# Mutating an antibody Fv against cold-shock protein

The target is cold-shock protein: MATGTVKWFNTTKGYGFIQPDGGGKDVFVHASAVERAGMGPLQEGQRIQFEEARDQRTGKTAASDLQAV

The starting Fv, numbered sequentially along each chain: VH: QVQLQESGPGLVKPSQTLSLTCSFSGFSLSPSDSSVGWIRQPSGKGLEWLAHIYKKNKKVYNPSLKSRLTISKDTSKNQVSLKITSVTAADTAVYFCAHSGLDIFVMEYWGQGTLVTVSS VL: DIQMTQSTSSLSASVGDRVTITCRASQSVKEGLNWYQQKPGKAVKLLIYYVDNLQSGVPSRFSGSGSGTDYTLTISSLQQEDFATYFCQQSLNDVDTFGQGTKLEIK

All structures and binding effects described here are predicted, not measured.

## Variant 1: heavy L102V, light D96Y

Heavy L102 rests against target R57, and light D96 forms a salt bridge with target K13. Changing them to valine and tyrosine is predicted to be very harmful. No reliable complex emerges, so the lost charge pair is only a possible cause.

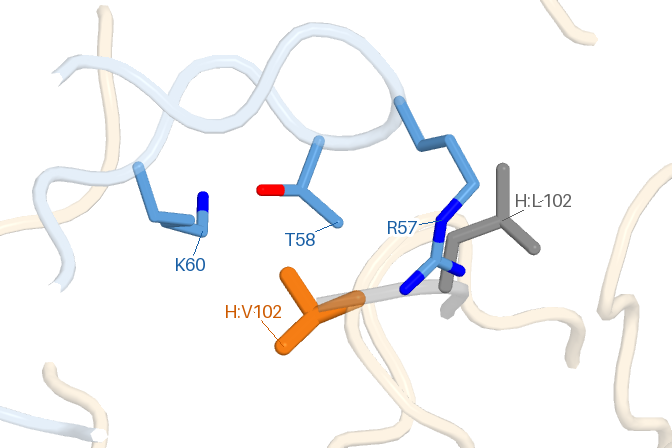
Heavy L102V, with the old side chain gray, the new one orange, and target R57, T58 and K60 blue. Throughout, dashed lines are the polar contacts of just the one model drawn; a bond that most other predictions lack is treated as absent in the text.

## Variant 2: heavy Y54R and L102V, light K30R and D96T

Heavy Y54 and light D96 meet target K13, heavy L102 touches target R57, and light K30 contacts target W8 and E44. The calculation strongly disfavors replacing them and leaves the binding geometry uncertain. Adding arginine and removing an acid near target K13 may repel that lysine.

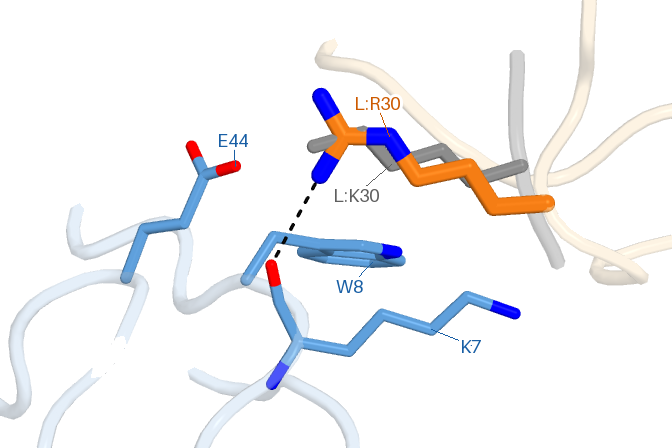
Light K30R with target K7, W8 and E44.

## Variant 3: heavy F105W, light D96N

Heavy F105, lying against target Y15 and H30, grows to tryptophan, while light D96, the partner of target K13, becomes an amide. The pair is computed to be very unfavorable, with no dependable pose. Asparagine keeps aspartate's size, which hints that charge matters, although the bulkier ring could also be responsible.

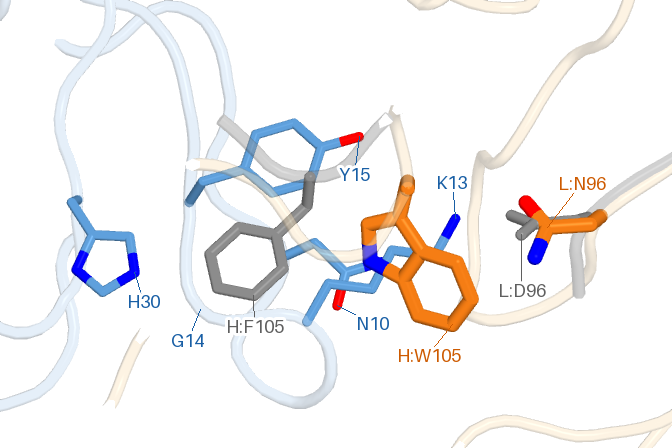
Heavy F105W and light D96N, laid onto the earlier pose, with target K13, Y15 and H30.

## Variant 4: heavy L102E, light E31D

Heavy L102, beside target R57, becomes an acid. Light E31, which contacts target K7, W8 and F17 near the like-charged D26, is shortened. The modelled interaction is essentially unchanged, and the starting design remains the current lead.

Heavy E102 gains a salt bridge to target R57. Light D31 keeps the bridge to target K7 but lets go of W8 and F17, so gains and losses may cancel.

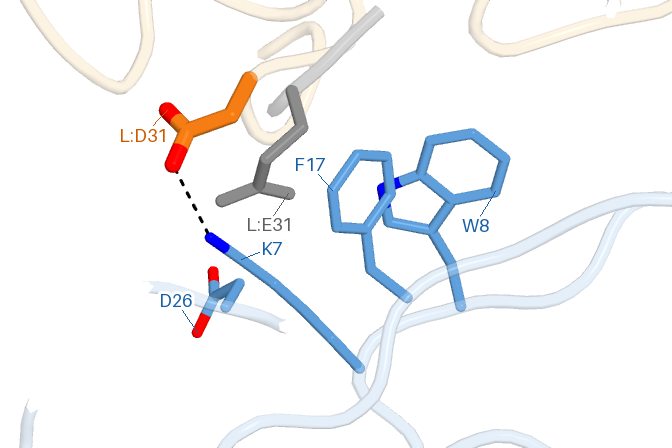
Light E31D with target K7, W8, F17 and D26.

## Variant 5: heavy K56E, light D96Y

Heavy K56, which only grazes target E35, reverses its charge, and tyrosine again replaces light D96 opposite target K13. The variant is far inferior by the score and cannot be placed confidently. Every variant lacking light D96 has so far behaved this way, which casts suspicion on that shared loss.

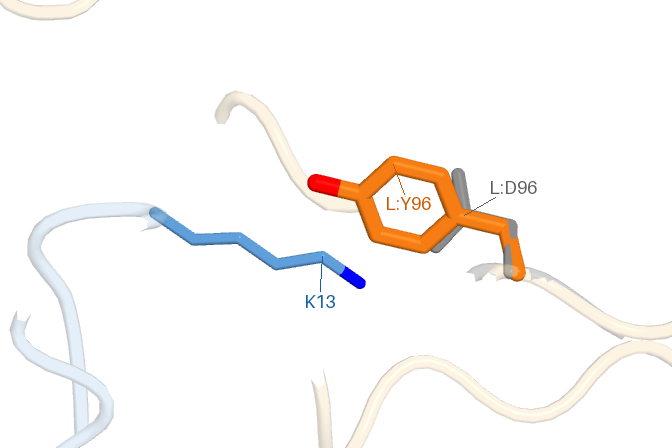
Light D96Y, laid onto the earlier pose, with target K13.

## Variant 6: light E31D and Q55L

The shortening of light E31 beside target K7 returns, now with leucine replacing light Q55, which hydrogen-bonds to target K60. The modelled interaction gets stronger, and both mutations enter the current lead.

Light D31 still pairs with target K7, and light K30 gains a backbone hydrogen bond to target W8. However, light L55 makes no lasting contact, and heavy L102 leaves target R57. The contacts do not readily explain the gain.

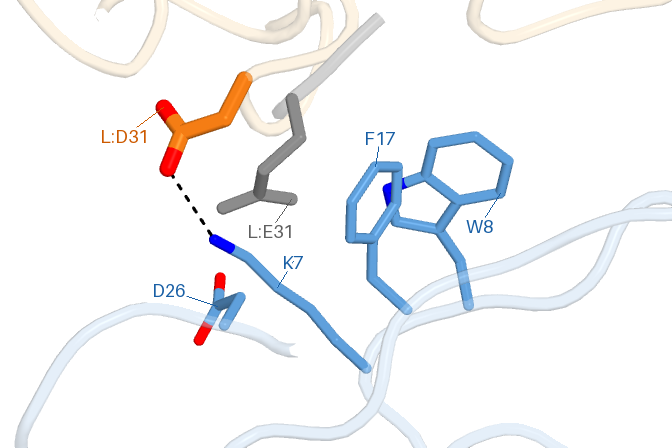
Light E31D with target K7, W8, F17 and D26.

## Variant 7: heavy D103K and I104M

In CDR-H3, heavy D103 makes a backbone hydrogen bond to target H30 and sits near the acidic target D55, while heavy I104 touches target K60. Lysine and methionine here are predicted to be harmful.

Heavy M104 shifts to target T58, and heavy K103 merely brushes target F28, H30 and R57. The charge reversal may just exchange repulsion from target D55 for repulsion from R57.

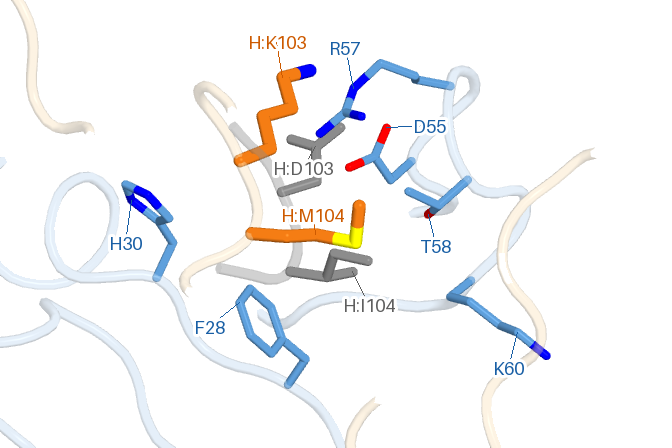
Heavy D103K and I104M with target H30, D55, R57, T58 and K60.

## Variant 8: heavy D33Y, light N53D, S91D and N93T

Heavy D33 in CDR-H1 scarcely reaches target H30. Light N53 hydrogen-bonds to target K25, light S91 to target K13 and Y15, and light N93 to target K13. The calculation strongly favors the four mutations, and this variant becomes the current lead.

Heavy Y33 now lies across target T12, K13, G14 and A31, and light D53 forms a salt bridge with target K25. Light D91 and T93 largely preserve earlier bonds. The added ring surface and charge pair are plausible contributors, though neither is tested alone.

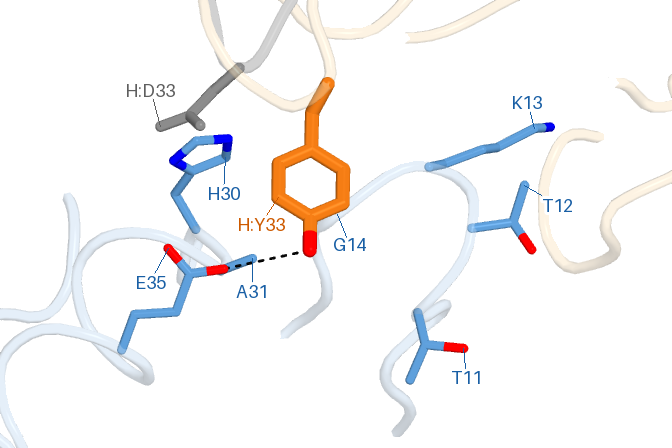
Heavy D33Y with target T12, K13, G14, H30 and A31.

## Variant 9: heavy L102D and D103E

Heavy L102 now only skims target H30, and heavy D103 pairs with target R57. Making the first acidic and lengthening the second is predicted to be harmless, but the lead stays as it is. Heavy D102 adds a backbone hydrogen bond to target H30 and heavy E103 keeps the salt bridge, suggesting that either acid length serves.

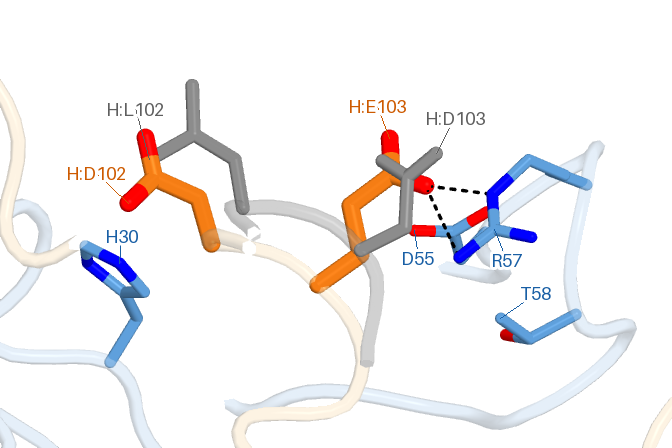
Heavy L102D and D103E with target H30, D55, R57 and T58.

## Variant 10: light D31L and D96E

Light D31 and D96 form salt bridges with target K7 and K13, respectively. With leucine and glutamate in their places, the modelled interaction gets much weaker.

Light L31 puts a nonpolar group against target D26, probably a poor match. Light E96 retains its bridge, but heavy Y54 loses target K13, so the longer acid may also disturb its surroundings.

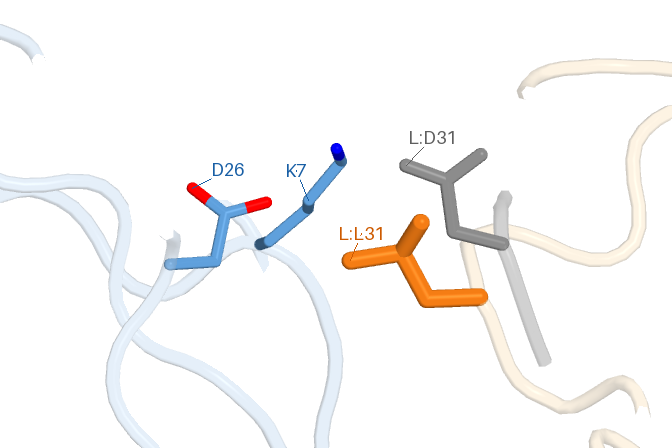
Light D31L with target K7 and D26.

## Variant 11: heavy Y33M, light K30V

Methionine replaces heavy Y33, which covers target T12 to G14 and A31. Valine replaces light K30, which contacts target W8 and pairs with E44. The result is computed to be very unfavorable.

Heavy M33 finds no stable contact, while light V30 touches target K7 and W8 but gives up the salt bridge. Either the missing ring or the missing charge could account for the drop.

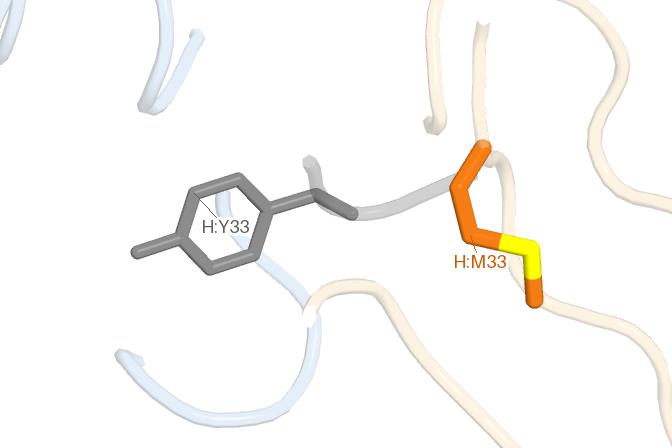
Heavy Y33M, with the old binder laid onto the new pose and no target residue near enough to draw.

## Variant 12: heavy Y33H, light K30N, Y50L and D91Q

Heavy Y33 and light D91 both meet target K13, and light K30 leans on target W8. Light Y50 lies against target W8 and F17 and hydrogen-bonds to K7 and D26. The mutated design is far inferior by the score.

Heavy H33 hardly reaches the target, light L50 loses the tyrosine's hydrogen bonds, and light N30 lacks the bridge to target E44. The extra packing of light Q91 on target K13 and Y15 apparently cannot compensate.

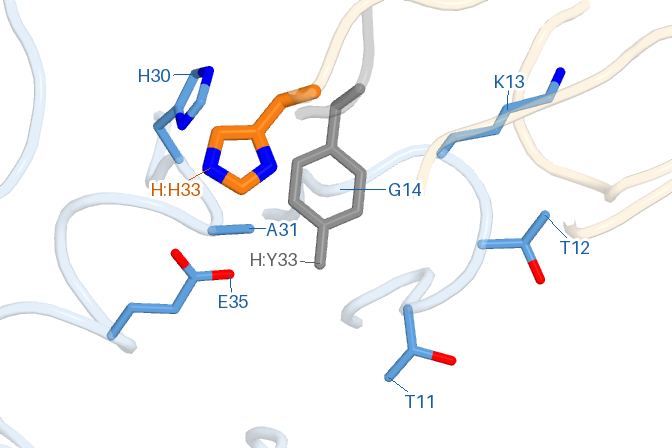
Heavy Y33H with target T12, K13, G14, A31 and E35.

## Variant 13: heavy F105Y, light T93W

Heavy F105, against target Y15, F28 and H30, gains a hydroxyl. Light T93, with a backbone hydrogen bond to target K13, becomes tryptophan. The calculation is about neutral, and neither mutation is kept.

Heavy Y105 stays on the aromatic patch, exchanging target H30 for F17. Light W93 preserves the backbone bond, which probably depends little on the side chain.

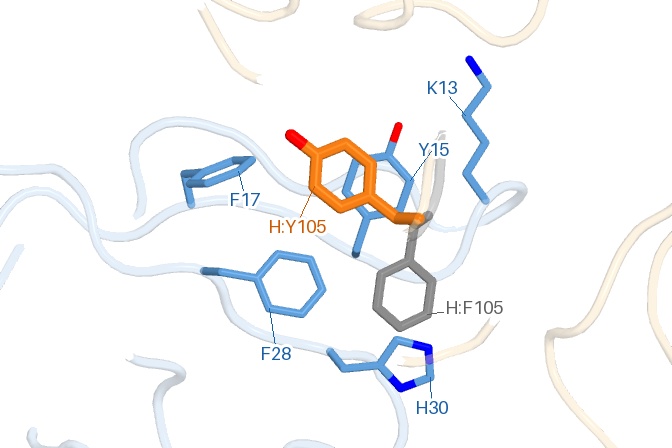
Heavy F105Y with target Y15, F17, F28 and H30.

## Variant 14: heavy L102P and E108D, light D31S and D96R

Heavy L102 is marginally in contact with target H30, whereas heavy E108, light D31 and light D96 pair with target R57, K7 and K13, respectively. Their replacement is predicted to be very harmful.

Heavy P102 makes a backbone bond to target H30 and light S31 bonds to target D26, but the salt bridges at the mutated sites vanish. Heavy D108 seems too short to reach, and light R96 likely repels target K13.

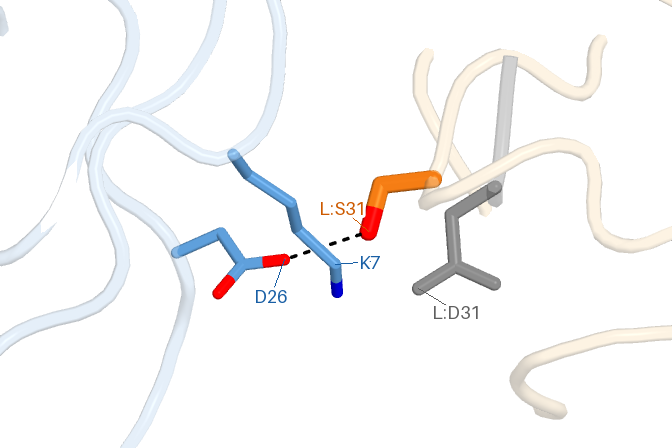
Light D31S with target K7 and D26.

## Variant 15: heavy K58Y and D103Y, light Y49H and Y50M

Heavy K58 touches target T12, and heavy D103 pairs with target R57. Light Y49, in the framework, rests on target K60, and light Y50 spans target K7, W8, F17 and D26. The calculation strongly disfavors this set and yields no trustworthy arrangement. Removing both an acid and a well-connected ring may be costly, but no contacts are available to confirm it.

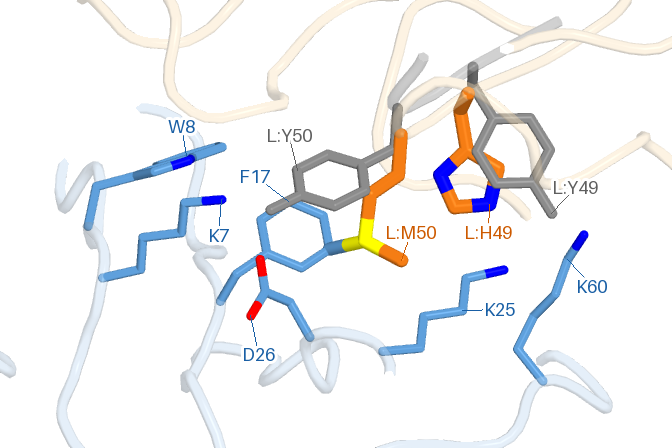
Light Y49H and Y50M with target K7, W8, F17, D26 and K60.

## Variant 16: heavy Y54V and V106I, light D31Y and L92H

Heavy Y54 covers target T12 and K13, and heavy V106 grazes target Y15. Light D31 pairs with target K7, while light L92 contacts target W8 and N10. After mutation, the modelled interaction gets far weaker.

Light Y31 reaches target F17 and D26, but light H92 loses the backbone bond to target N10, and heavy I106 has no steady partner. Heavy V54 and Y33 both disengage from target K13, suggesting a looser hold on that loop.

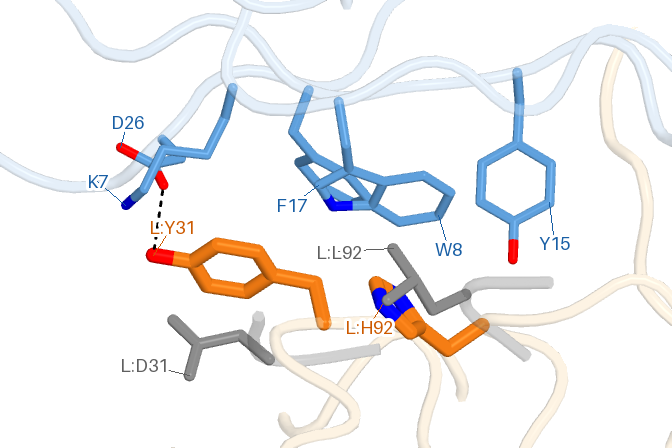
Light D31Y and L92H with target K7, W8, F17 and D26.

## Variant 17: heavy F105N, light Y49W, Y50W and D91E

Heavy F105 and light Y50 lie on the target's aromatic patch, light Y49 touches target K60, and light D91 bonds to target K13 and Y15. The combination is computed to be unfavorable.

Both tryptophans find aromatic partners, and light E91 gains a salt bridge to target K13. However, heavy N105 no longer covers target F28 or H30, and light K30 stops packing against target W8. These losses may outweigh the additions.

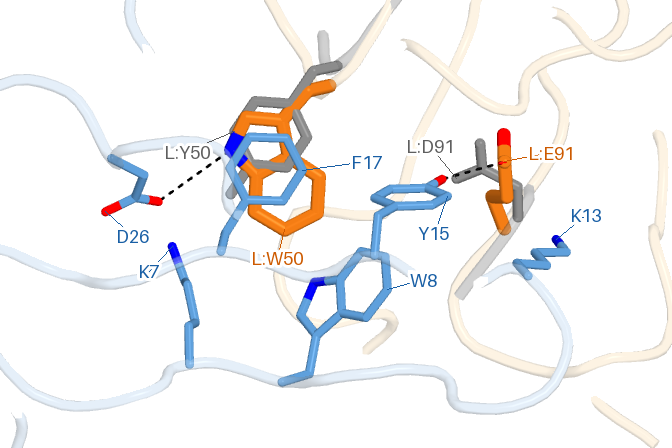
Light Y50W and D91E with target W8, K13, Y15, F17 and D26.

## Variant 18: heavy F105L, light D31Q

Leucine replaces heavy F105 on target Y15, F28 and H30. Glutamine replaces light D31, which pairs with target K7 but lies near the acidic D26. The mutations are predicted to be helpful, and both join the current lead.

Heavy L105 fits against target G14, Y15 and H30, so a ring appears unnecessary there. Light Q31 gives up the salt bridge, but hydrogen-bonds to target W8 and D26 and rests on W8 and F17. A neutral amide plausibly turns repulsion into a bond, although the two mutations cannot be credited separately.

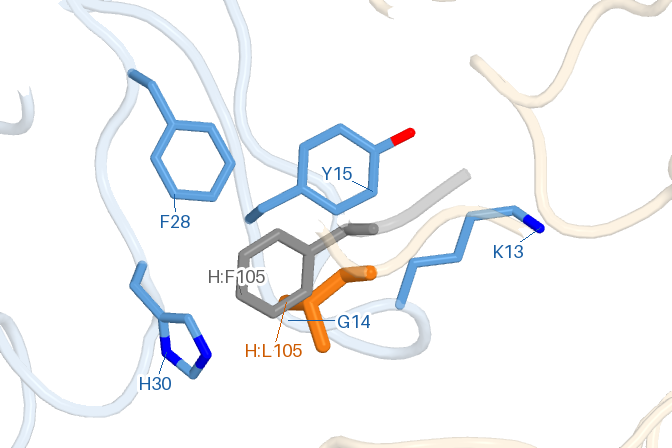
Heavy F105L with target G14, Y15, F28 and H30.

## Heavy D33Y and F105L with light E31Q, N53D, Q55L, S91D and N93T

Variant 18 is the best design overall, building on variants 6 and 8. It is far superior to the start by the score, and its interface is predicted with confidence.

Its sequence: VH: QVQLQESGPGLVKPSQTLSLTCSFSGFSLSPSYSSVGWIRQPSGKGLEWLAHIYKKNKKVYNPSLKSRLTISKDTSKNQVSLKITSVTAADTAVYFCAHSGLDILVMEYWGQGTLVTVSS VL: DIQMTQSTSSLSASVGDRVTITCRASQSVKQGLNWYQQKPGKAVKLLIYYVDDLLSGVPSRFSGSGSGTDYTLTISSLQQEDFATYFCQQDLTDVDTFGQGTKLEIK

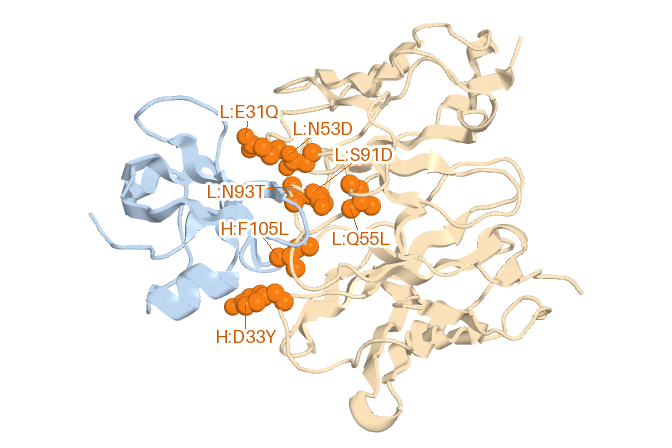
The whole final complex, with the target pale blue, the binder pale orange, and side chains that differ from the start as orange spheres.

## What the predictions favor

Because every variant combines mutations, preferences at single positions remain inferences.

The predictions favor acids facing the target's basic residues: light D96 at target K13, light D52 and D53 at target K25, and heavy D103 and E108 at target R57. Light D96 has the most consistent support, since every variant replacing it, even with glutamate, is computed to be far inferior.

On the target's aromatic patch, they favor nonpolar surface. Light Y50 covers target Y15, F17 and F28, and light L92 and K30 lie against target W8. Heavy position 105 accepts leucine, phenylalanine or tyrosine. Light position 31, near both target K7 and D26, appears well served by a neutral glutamine that can pack and hydrogen-bond.

Tyrosine is favored at heavy 33, which finally rests on target H30, A31, S32 and E35, and at heavy 54, against target T12 and K13. Light D91 and D94 add hydrogen bonds to target Y15 and to target N10 and T12, respectively.

Heavy 102 and light 93 seem more tolerant. The changes to avoid are those found in disfavored variants: positive charge at light 96 or heavy 103, leucine, serine or tyrosine at light 31, and replacement of light K30 or of the tyrosines at heavy 33, heavy 54 and light 50.